User: The target is a thioredoxin domain-containing protein from Macrostomum lignano: MRANSLLTTAVVSCLLLSIPPASAHPVSHLSGAADPPAAESSGTSVNIIHVNPLQIERDLRDYDTAIVFYYVEYCPVCAQLRPVYAKASYLLQQQQLDETLDGETSSTRRVLAAVNCGANARSCIRTGVTRVPLFKRFRNGGRISEVLRYPRVNAQMLLAAVNA

The starting design is a 69-residue minibinder: SQELRDLPRFRLRQLIDYAEMVGSGEAYRAYRELERAFERFVRENPDVSDAELERIASGLEAELERNRQ

Structure prediction before any mutation:
Amino acid sequence: MRANSLLTTAVVSCLLLSIPPASAHPVSHLSGAADPPAAESSGTSVNIIHVNPLQIERDLRDYDTAIVFYYVEYCPVCAQLRPVYAKASYLLQQQQLDETLDGETSSTRRVLAAVNCGANARSCIRTGVTRVPLFKRFRNGGRISEVLRYPRVNAQMLLAAVNA
Amino acid sequence: SQELRDLPRFRLRQLIDYAEMVGSGEAYRAYRELERAFERFVRENPDVSDAELERIASGLEAELERNRQ
């Protein structure tokens, strides 16, 4: 029977050390960190707010509907989705501006948000997010949530989801 | 705890995704074998301590950090 605690950890560590490092290191780490808007990323900010997965109701309290994009850096599918999500956020911003200019006072408040689960892995897991990428829709200031499943998501689908 | 059993799984997925992104078939196969070994380990050791799971997760996180270098 295999040894339990310390020996198994040592075997896992030894196996990891024998794997050669990948030769090309992706430069996207800084790009990935810059894609979701930070507070200081004003020129490229399209109203994607970063939220704390343990404080969803606090962070989303002012919104009737929100989408949350859960991601990590160095994830190929996540990286492909970043521009799709940025486009959806831009389209939502334009739609809400048009609604304001048209005097629509009954429009719902909507936002696209994101969580970096690489930096928040335990918090994401604690709230049920064990695989990324993942989209959730939150309603009623974050009190109600559901997973959105898209085999091939595009910006219009995300816009439709946040408007529903 | 379930949270700490899921943390190494989450880190292993990150490693596999990284290997796929950089196109290293060798790293991909090694990380997949490590994923299978971890699943066998937790199946065979349902009372594994949280401290041991944290050590495994930390080792996987260190490998992710090495890949970023």
């Amino acid at each position: 029977m295999r040894a339990n605690s310390l020996l198994t950890t040592a075997v896992v560590s030894c196996l990891l050390l024998s794997i050669p490092p990948a030769s090309a290191h992706p430069v996207s780490h800084l790009s990935g960190a810059a894609d979701p808007p930070a507070a200081e990323s004003s020129g490229t900010s399209v109203n994607i707010i970063h939220v704390n997965p343990l404080q969803i109701e606090r962070d989303l309290r002012d919104y009737d509907t929100a989408i949350v994009f859960y991601y990590v850096e160095y994830c190929p599918v996540c990286a492909q989705l970043r521009p799709v999500y940025a486009k959806a956020s831009y389209l939502l911003q334009q739609q809400q501006l048009d609604e304001t200019l048209d005097g629509e006072t009954s429009s719902t408040r909507r936002v696209l948000a994101a969580v970096n689960c690489g930096a928040n892995a335990r918090s994401c897991i604690r709230t049920g997010v064990t695989r990324v990428p993942l989209f959730k829709r939150f309603r009623n200031g974050g009190r109600i949530s559901e997973v959105l499943r898209y085999p091939r998501v595009n910006a219009q689908m995300l816009l439709a989801a946040v408007n529903a | 705890s379930q949270e700490l059993r899921d943390l190494p799984r989450f880190r292993l997925r990150q490693l596999i995704d990284y290997a796929e992104m950089v196109g290293s078939g060798e790293a991909y196969r090694a990380y997949r074998e490590l994923e299978r070994a971890f699943e066998r380990f937790v199946r065979e050791n349902p009372d594994v301590s949280d401290a041991e799971l944290e050590r495994i997760a930390s080792g996987l996180e260190a490998e992710l950090e090495r890949n970023r270098q």

Where do they meet?

Reply: The binder's helix 1 lies across target Val72, Tyr74, Pro76 and Ile125, beside the positively charged target Arg122 and Arg126. Helices 2 and 3 meet a largely nonpolar stretch that includes target Val12, Leu16 and Ile19. Every structure and binding verdict here is a prediction from a modelled interface, not a measurement.

User: As a first step, is changing binder Phe10 to Tyr and Arg66 to Phe bad news for binding?

Reply: Yes, predicted binding is far worse, so the start remains the working design. Phe10, on helix 1, nestles among target Val72, Cys117, Ala121, Ile125, Thr130 and Val132, while Arg66, on helix 3, only grazes target Leu16. The variant cannot be placed reliably. Burying a hydroxyl in that mostly nonpolar pocket may be costly, though Phe66 could also contribute.

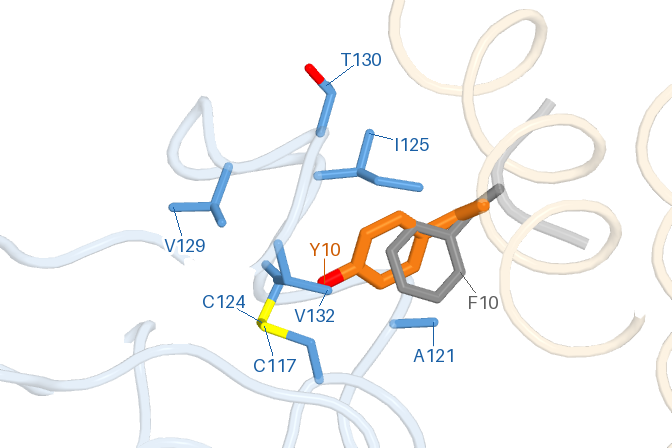
Phe10 to Tyr near target Ala121, Ile125 and Val132, with the old side chain gray, the new one orange and target residues blue. In every panel, a dashed line is a polar contact in that particular model; the text goes by what most predictions agree on, which may be fewer bonds.

User: With Asp17 to Gly and Phe41 to Leu, does it bind more tightly or more loosely?

Reply: More tightly in the prediction, and both changes are kept. On helix 1, Asp17 rests against target Pro76, whereas glycine just brushes target Tyr74 and Pro76. On helix 2, Leu41 retains the contact with target Thr8. The binder shifts, perhaps settling better without a charge beside proline, but neither change is tested alone.

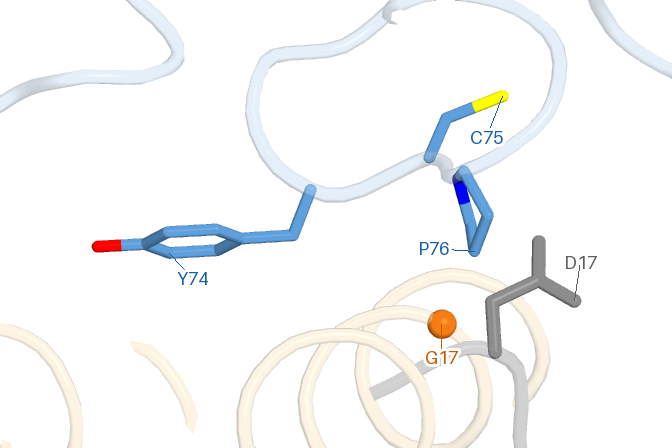
Asp17 to Gly beside target Tyr74, Cys75 and Pro76.

User: Tell me if Glu52 to Lys with Glu63 to His compromises binding.

Reply: Yes, modelled binding is weaker, and the pair is dropped. Both helix 3 glutamates hardly reach the target. In a shifted pose, Lys52 hydrogen-bonds to target Ser5 and meets target Thr9, while His63 lies against target Leu16 and Ile19. These added contacts do not explain the decline.

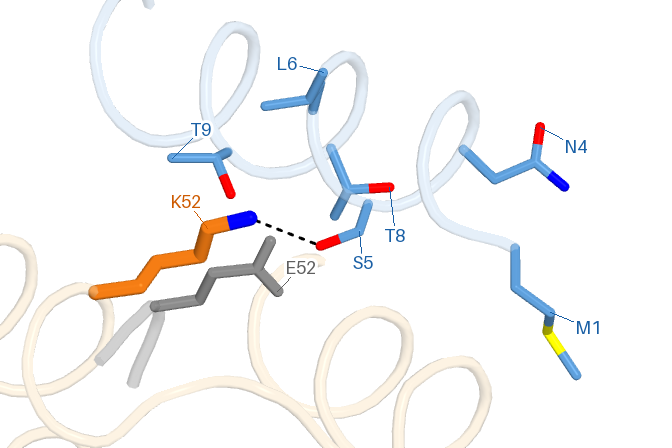
Glu52 to Lys near target Ser5, Thr8 and Thr9.

User: Relative to the working design, is Asp47 to Asn with Glu52 to Leu tighter or looser?

Reply: Neither; predicted affinity is about the same, and the working design stands. Loop position 47 has no lasting contact either way. As the binder shifts, position 52 trades a faint touch on target Ser5 for one on target Val12.

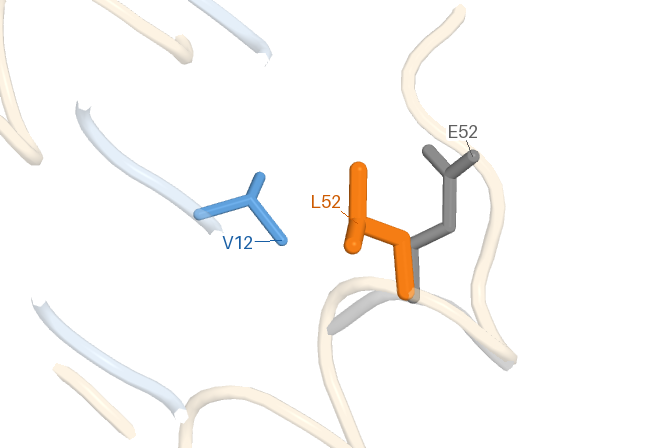
Glu52 to Leu near target Val12, with the old binder laid onto the new pose.

User: Is Glu3 to Asp with Tyr31 to Phe bad news?

Reply: Yes, computed binding falls sharply, so neither stays. Glu3, on helix 1, forms a salt bridge with target Arg126 and leans on target Ile125; Asp3 only skims the latter. Tyr31, on helix 2, contacts target Ile19, which Phe31 loses in the shifted pose. Aspartate may be too short for the bridge, although either loss could matter.

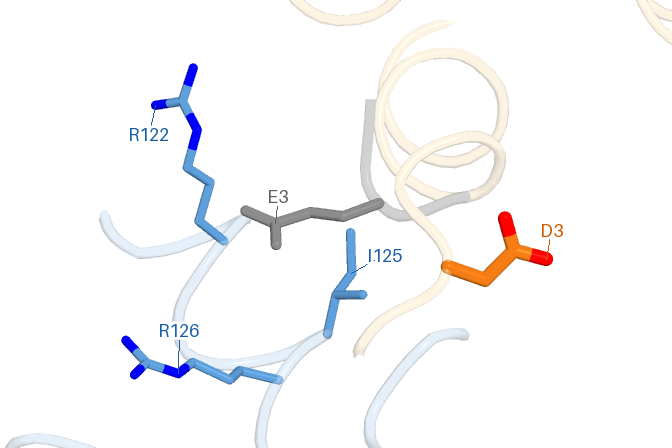
Glu3 to Asp beside target Arg122, Ile125 and Arg126.

User: Does Glu3 to Lys with Asp6 to Phe bind more tightly or more loosely?

Reply: Far more loosely, by prediction, and both are discarded. No dependable pose emerges. Lysine puts a positive charge where Glu3 pairs with target Arg126, suggesting repulsion. Phenylalanine may also crowd the spot where Asp6, a helical turn along, meets target Ile125 and Thr130.

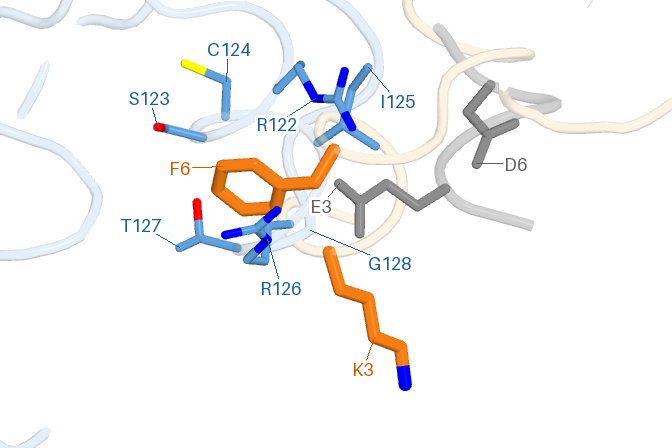
Glu3 to Lys and Asp6 to Phe, laid onto the earlier pose near target Arg122, Ile125 and Arg126.

User: Do Ala19 to Gly, Ala27 to Leu, Gly59 to Ala and Asn67 to Val compromise binding?

Reply: No, they strengthen predicted binding, and all four carry forward. On helix 2, Leu27 reaches target Pro20 and His25, where alanine has no stable contact. On helix 3, Val67 sits against target Ala22 and Tyr74, where asparagine only grazes the former. Position 19 still has no steady partner, and position 59 still brushes target Leu16. The added nonpolar packing is the likeliest explanation.

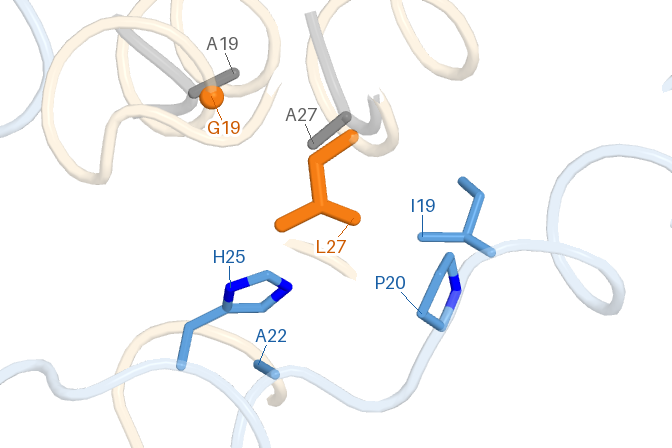
Ala27 to Leu and Ala19 to Gly, with target Ile19, Pro20, Ala22 and His25.

User: Is the variant with Glu54 to Val and Arg66 to Ile tighter or looser?

Reply: Much looser in the model, so it is set aside. In the working design's helix 3, Glu54 makes a salt bridge with target Arg122, and Arg66 hydrogen-bonds to the backbone of target Pro20 while touching target Pro21. Neither nonpolar replacement can supply those polar bonds, which may be why the variant has no trustworthy placement.

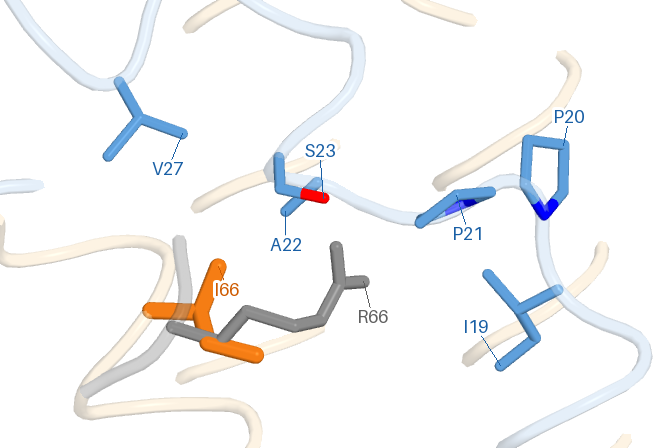
Arg66 to Ile near target Pro20, Pro21 and Ala22.

User: Is Glu52 to Tyr with Glu54 to Trp bad news?

Reply: Yes, expected binding is far weaker, and neither is adopted. Glu52 now lies against target Ser5 and hydrogen-bonds to target Thr9, while Glu54 pairs with target Arg122. Bulky rings may fit these polar sites poorly, but the new pose is too uncertain to tell.

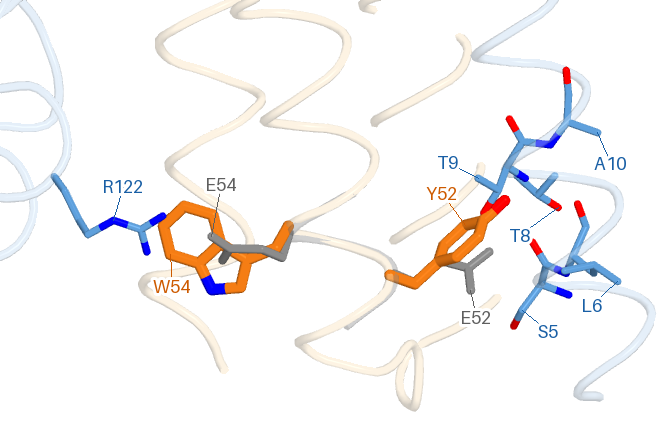
Glu52 to Tyr and Glu54 to Trp, laid onto the earlier pose near target Ser5, Thr9 and Arg122.

User: With Asp6 to Ile, Gly17 to Glu, Leu27 to Val and Arg68 to Tyr, does it bind more tightly or more loosely?

Reply: Far more loosely, the prediction says, so all are dropped. The step disturbs Asp6 at target Ile125 and Thr130, returns an acid beside target Pro76, and shortens the side chain reaching target Pro20 and His25. It also removes a salt bridge between Arg68, on helix 3, and target Glu73. With four changes and no credible pose, the cause stays open.

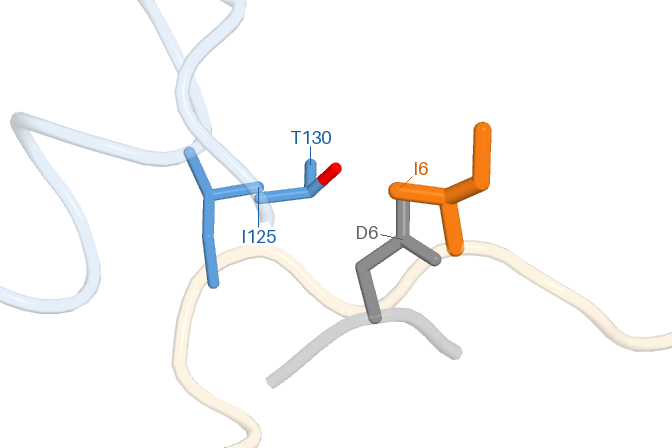
Asp6 to Ile, laid onto the earlier pose beside target Ile125 and Thr130.

User: Tell me if Gly17 to Asp, Leu27 to Ala, Leu41 to Phe and Ala59 to Gly compromise binding.

Reply: Yes, predicted binding suffers badly, and these reversions are rejected. Asp17 regains target Pro76, but Ala27 loses its partners, Phe41 moves from target Thr8 to target Ala3, Asn4 and Leu7, and Gly59 skims target Leu15. Binder Tyr18, Glu20 and Met21 also lose contacts along target Tyr74 to Pro76. This supports the earlier changes as a group.

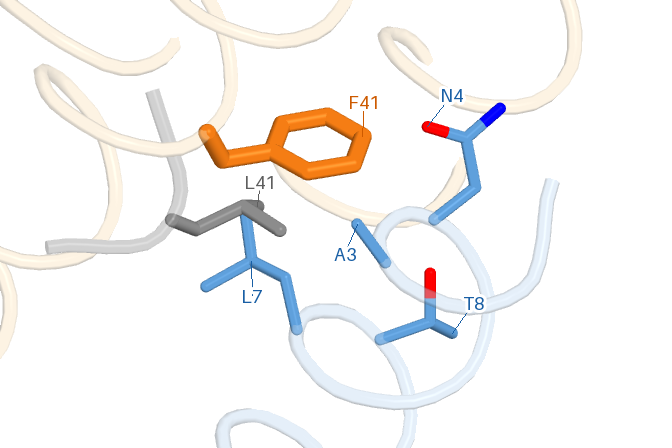
Leu41 to Phe near target Ala3, Asn4, Leu7 and Thr8.

User: Is Arg11 to Leu with Glu20 to Lys tighter or looser than the working design?

Reply: Tighter, as modelled, and both helix 1 changes are kept. Arg11 has no steady contact, whereas Leu11 lightly touches target Ala121; position 20 stays against target Pro76. Elsewhere, Phe10 gains target Arg131 and Glu61 forms a salt bridge with target Arg122, though Leu27 loses target Pro20. The benefit may be indirect, since the changed residues add little contact themselves.

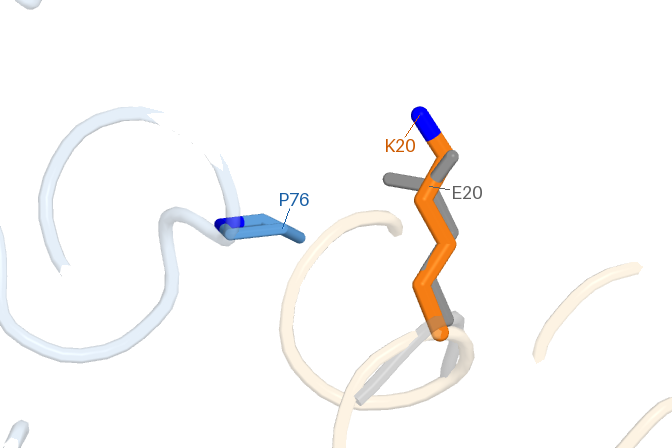
Glu20 to Lys beside target Pro76.

User: Is Val67 to Met with Arg68 to Leu bad news?

Reply: Yes, computed binding is much weaker, so neither is retained. Met67 keeps target Ala22 but loses target Tyr74. Leu68 gives up the salt bridge to target Glu73 and only grazes that tyrosine, while Arg66 loses its backbone bond to target Pro20. The end of helix 3 appears to be an anchor.

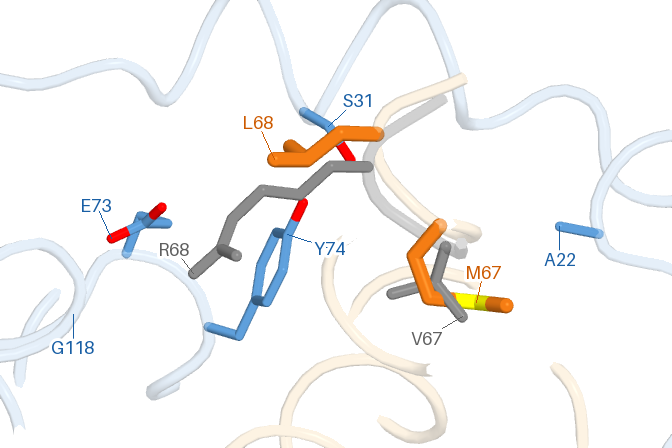
Val67 to Met and Arg68 to Leu near target Ala22, Glu73 and Tyr74.

User: Does Ala30 to Pro with Leu64 to Tyr bind more tightly or more loosely?

Reply: Far more loosely in the prediction, and the working design stands. Pro30 still meets target Ile19. Tyr64, on helix 3, keeps target Tyr74, adds target Gly118 and hydrogen-bonds to target Glu73. However, Phe10 loses target Arg131 and Lys20 loses target Pro76. Proline may strain helix 2, or the larger ring may displace helix 1.

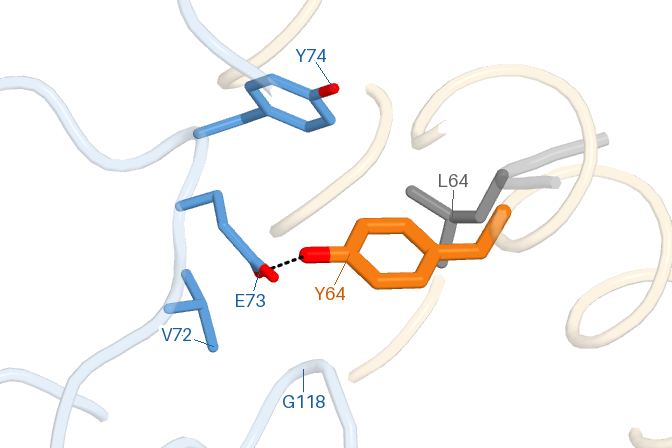
Leu64 to Tyr near target Glu73, Tyr74 and Gly118.

User: Do Leu7 to Asp, Leu11 to Glu, Gln14 to Leu and Ser24 to Leu compromise binding?

Reply: Yes, modelled binding drops steeply, and none is kept. On helix 1, Leu7 lies against target Ala121, Arg122 and Ile125, Leu11 brushes target Ala121, and Gln14 meets target Val72. Ser24, in a loop, skims target His25. The variant has no reliable pose; replacing leucines with acids plausibly spoils nonpolar packing, though the other changes may contribute.

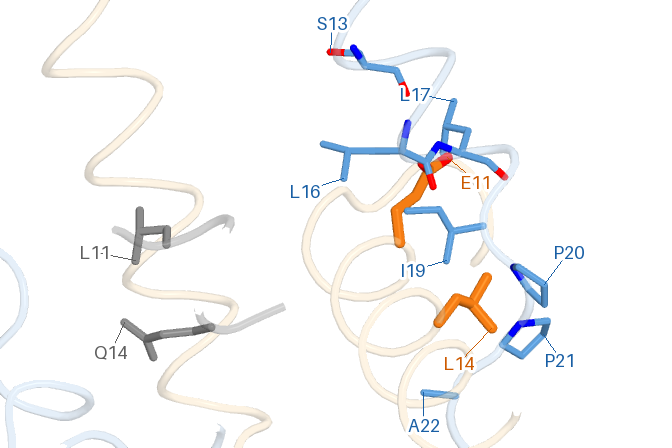
Gln14 to Leu and Leu11 to Glu, laid onto the earlier pose, with target Leu16, Ile19 and Pro20.

User: Is Leu7 to Arg with Glu26 to Asp tighter or looser?

Reply: Much looser by prediction, so both are discarded. The placement is again uncertain. Arginine would bring a positive charge to Leu7's seat beside target Arg122, and aspartate may shorten helix 2's reach to target Pro20, which Glu26 contacts.

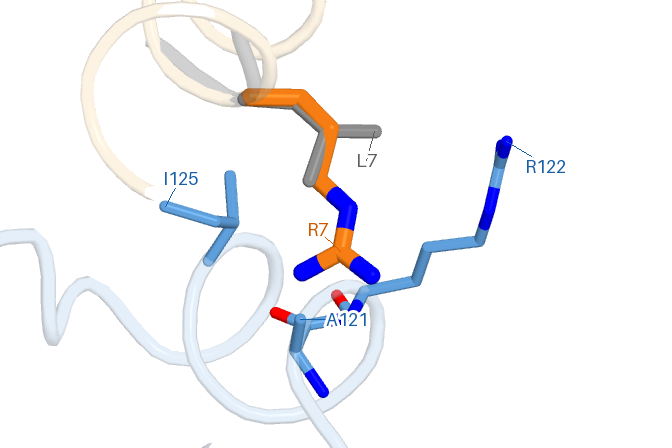
Leu7 to Arg, laid onto the earlier pose beside target Ala121, Arg122 and Ile125.

User: Are Met21 to Ile, Leu27 to Lys, Glu52 to Arg and Leu64 to Val bad news?

Reply: Yes, expected binding is weaker, and the set is dropped. On helix 1, Ile21 keeps target Tyr74 and Pro76 but loses target Leu30 and Cys75. Lys27 leaves target His25 and approaches the like-charged target Arg2, and Val64 loses target Tyr74. The binder shifts, with Arg52 hydrogen-bonding to target Ser18 and the target Leu16 backbone instead of target Thr9, apparently without making up the losses.

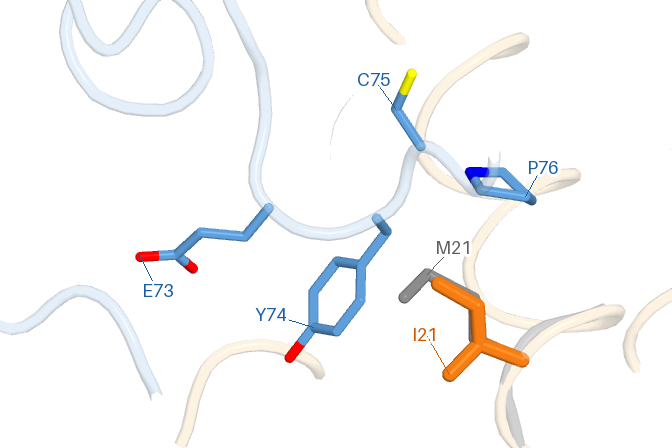
Met21 to Ile near target Tyr74, Cys75 and Pro76, with the old binder laid onto the new pose.

User: Does Glu26 to Ile with Leu34 to Val bind more tightly or more loosely?

Reply: Neither; it is predicted to bind about as well, and the working design stays. On helix 2, Ile26 preserves the contact with target Pro20, suggesting that charge is dispensable there. Val34 loses target Val12 but holds target Leu15 and Leu16.

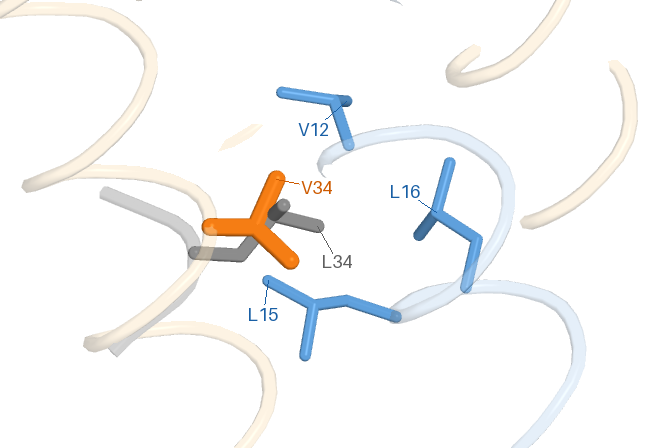
Leu34 to Val beside target Val12, Leu15 and Leu16.

User: Which design comes out best overall?

Reply: The best is this one: SQELRDLPRFLLRQLIGYGKMVGSGELYRAYRELERAFERLVRENPDVSDAELERIASALEAELERVRQ

It carries Arg11 to Leu, Asp17 to Gly, Ala19 to Gly, Glu20 to Lys, Ala27 to Leu, Phe41 to Leu, Gly59 to Ala and Asn67 to Val. Its predicted binding is far better than the start's, and its interface is modelled with confidence.

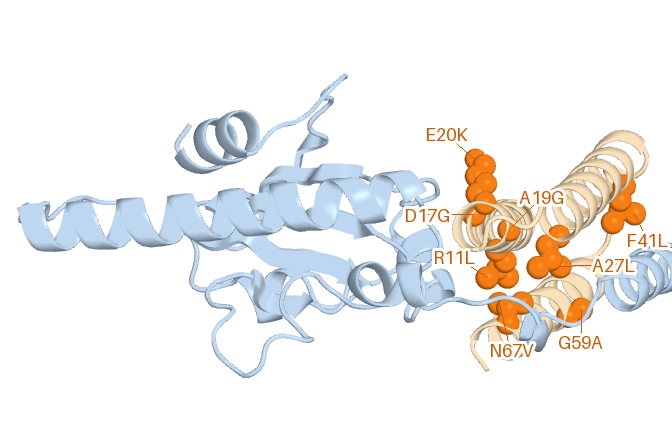
The whole final complex, with the target pale blue, the binder pale orange and side chains that differ from the start as orange spheres.

User: What does this target want from a binder?

Reply: The predictions favor nonpolar binder side chains at three patches: Leu7 and Phe10 around target Ala121 and Ile125; Met21, Leu64 and Val67 around target Tyr74; and Leu27 and Leu34 at target His25 and Leu16 respectively. Around these, they favor binder Glu3, Glu54 and Glu61 near target Arg122 and Arg126, Arg66 at the target Pro20 backbone, Arg68 opposite target Glu73, and a small, uncharged residue at binder position 17.

Because the changes come in groups, individual preferences are inferences. Binder positions 26, 34 and 47 show some tolerance. The predictions argue against charge at position 7, a hydroxyl at 10, proline within helix 2 and giving up the salt bridges, and extra contacts alone do not guarantee a gain.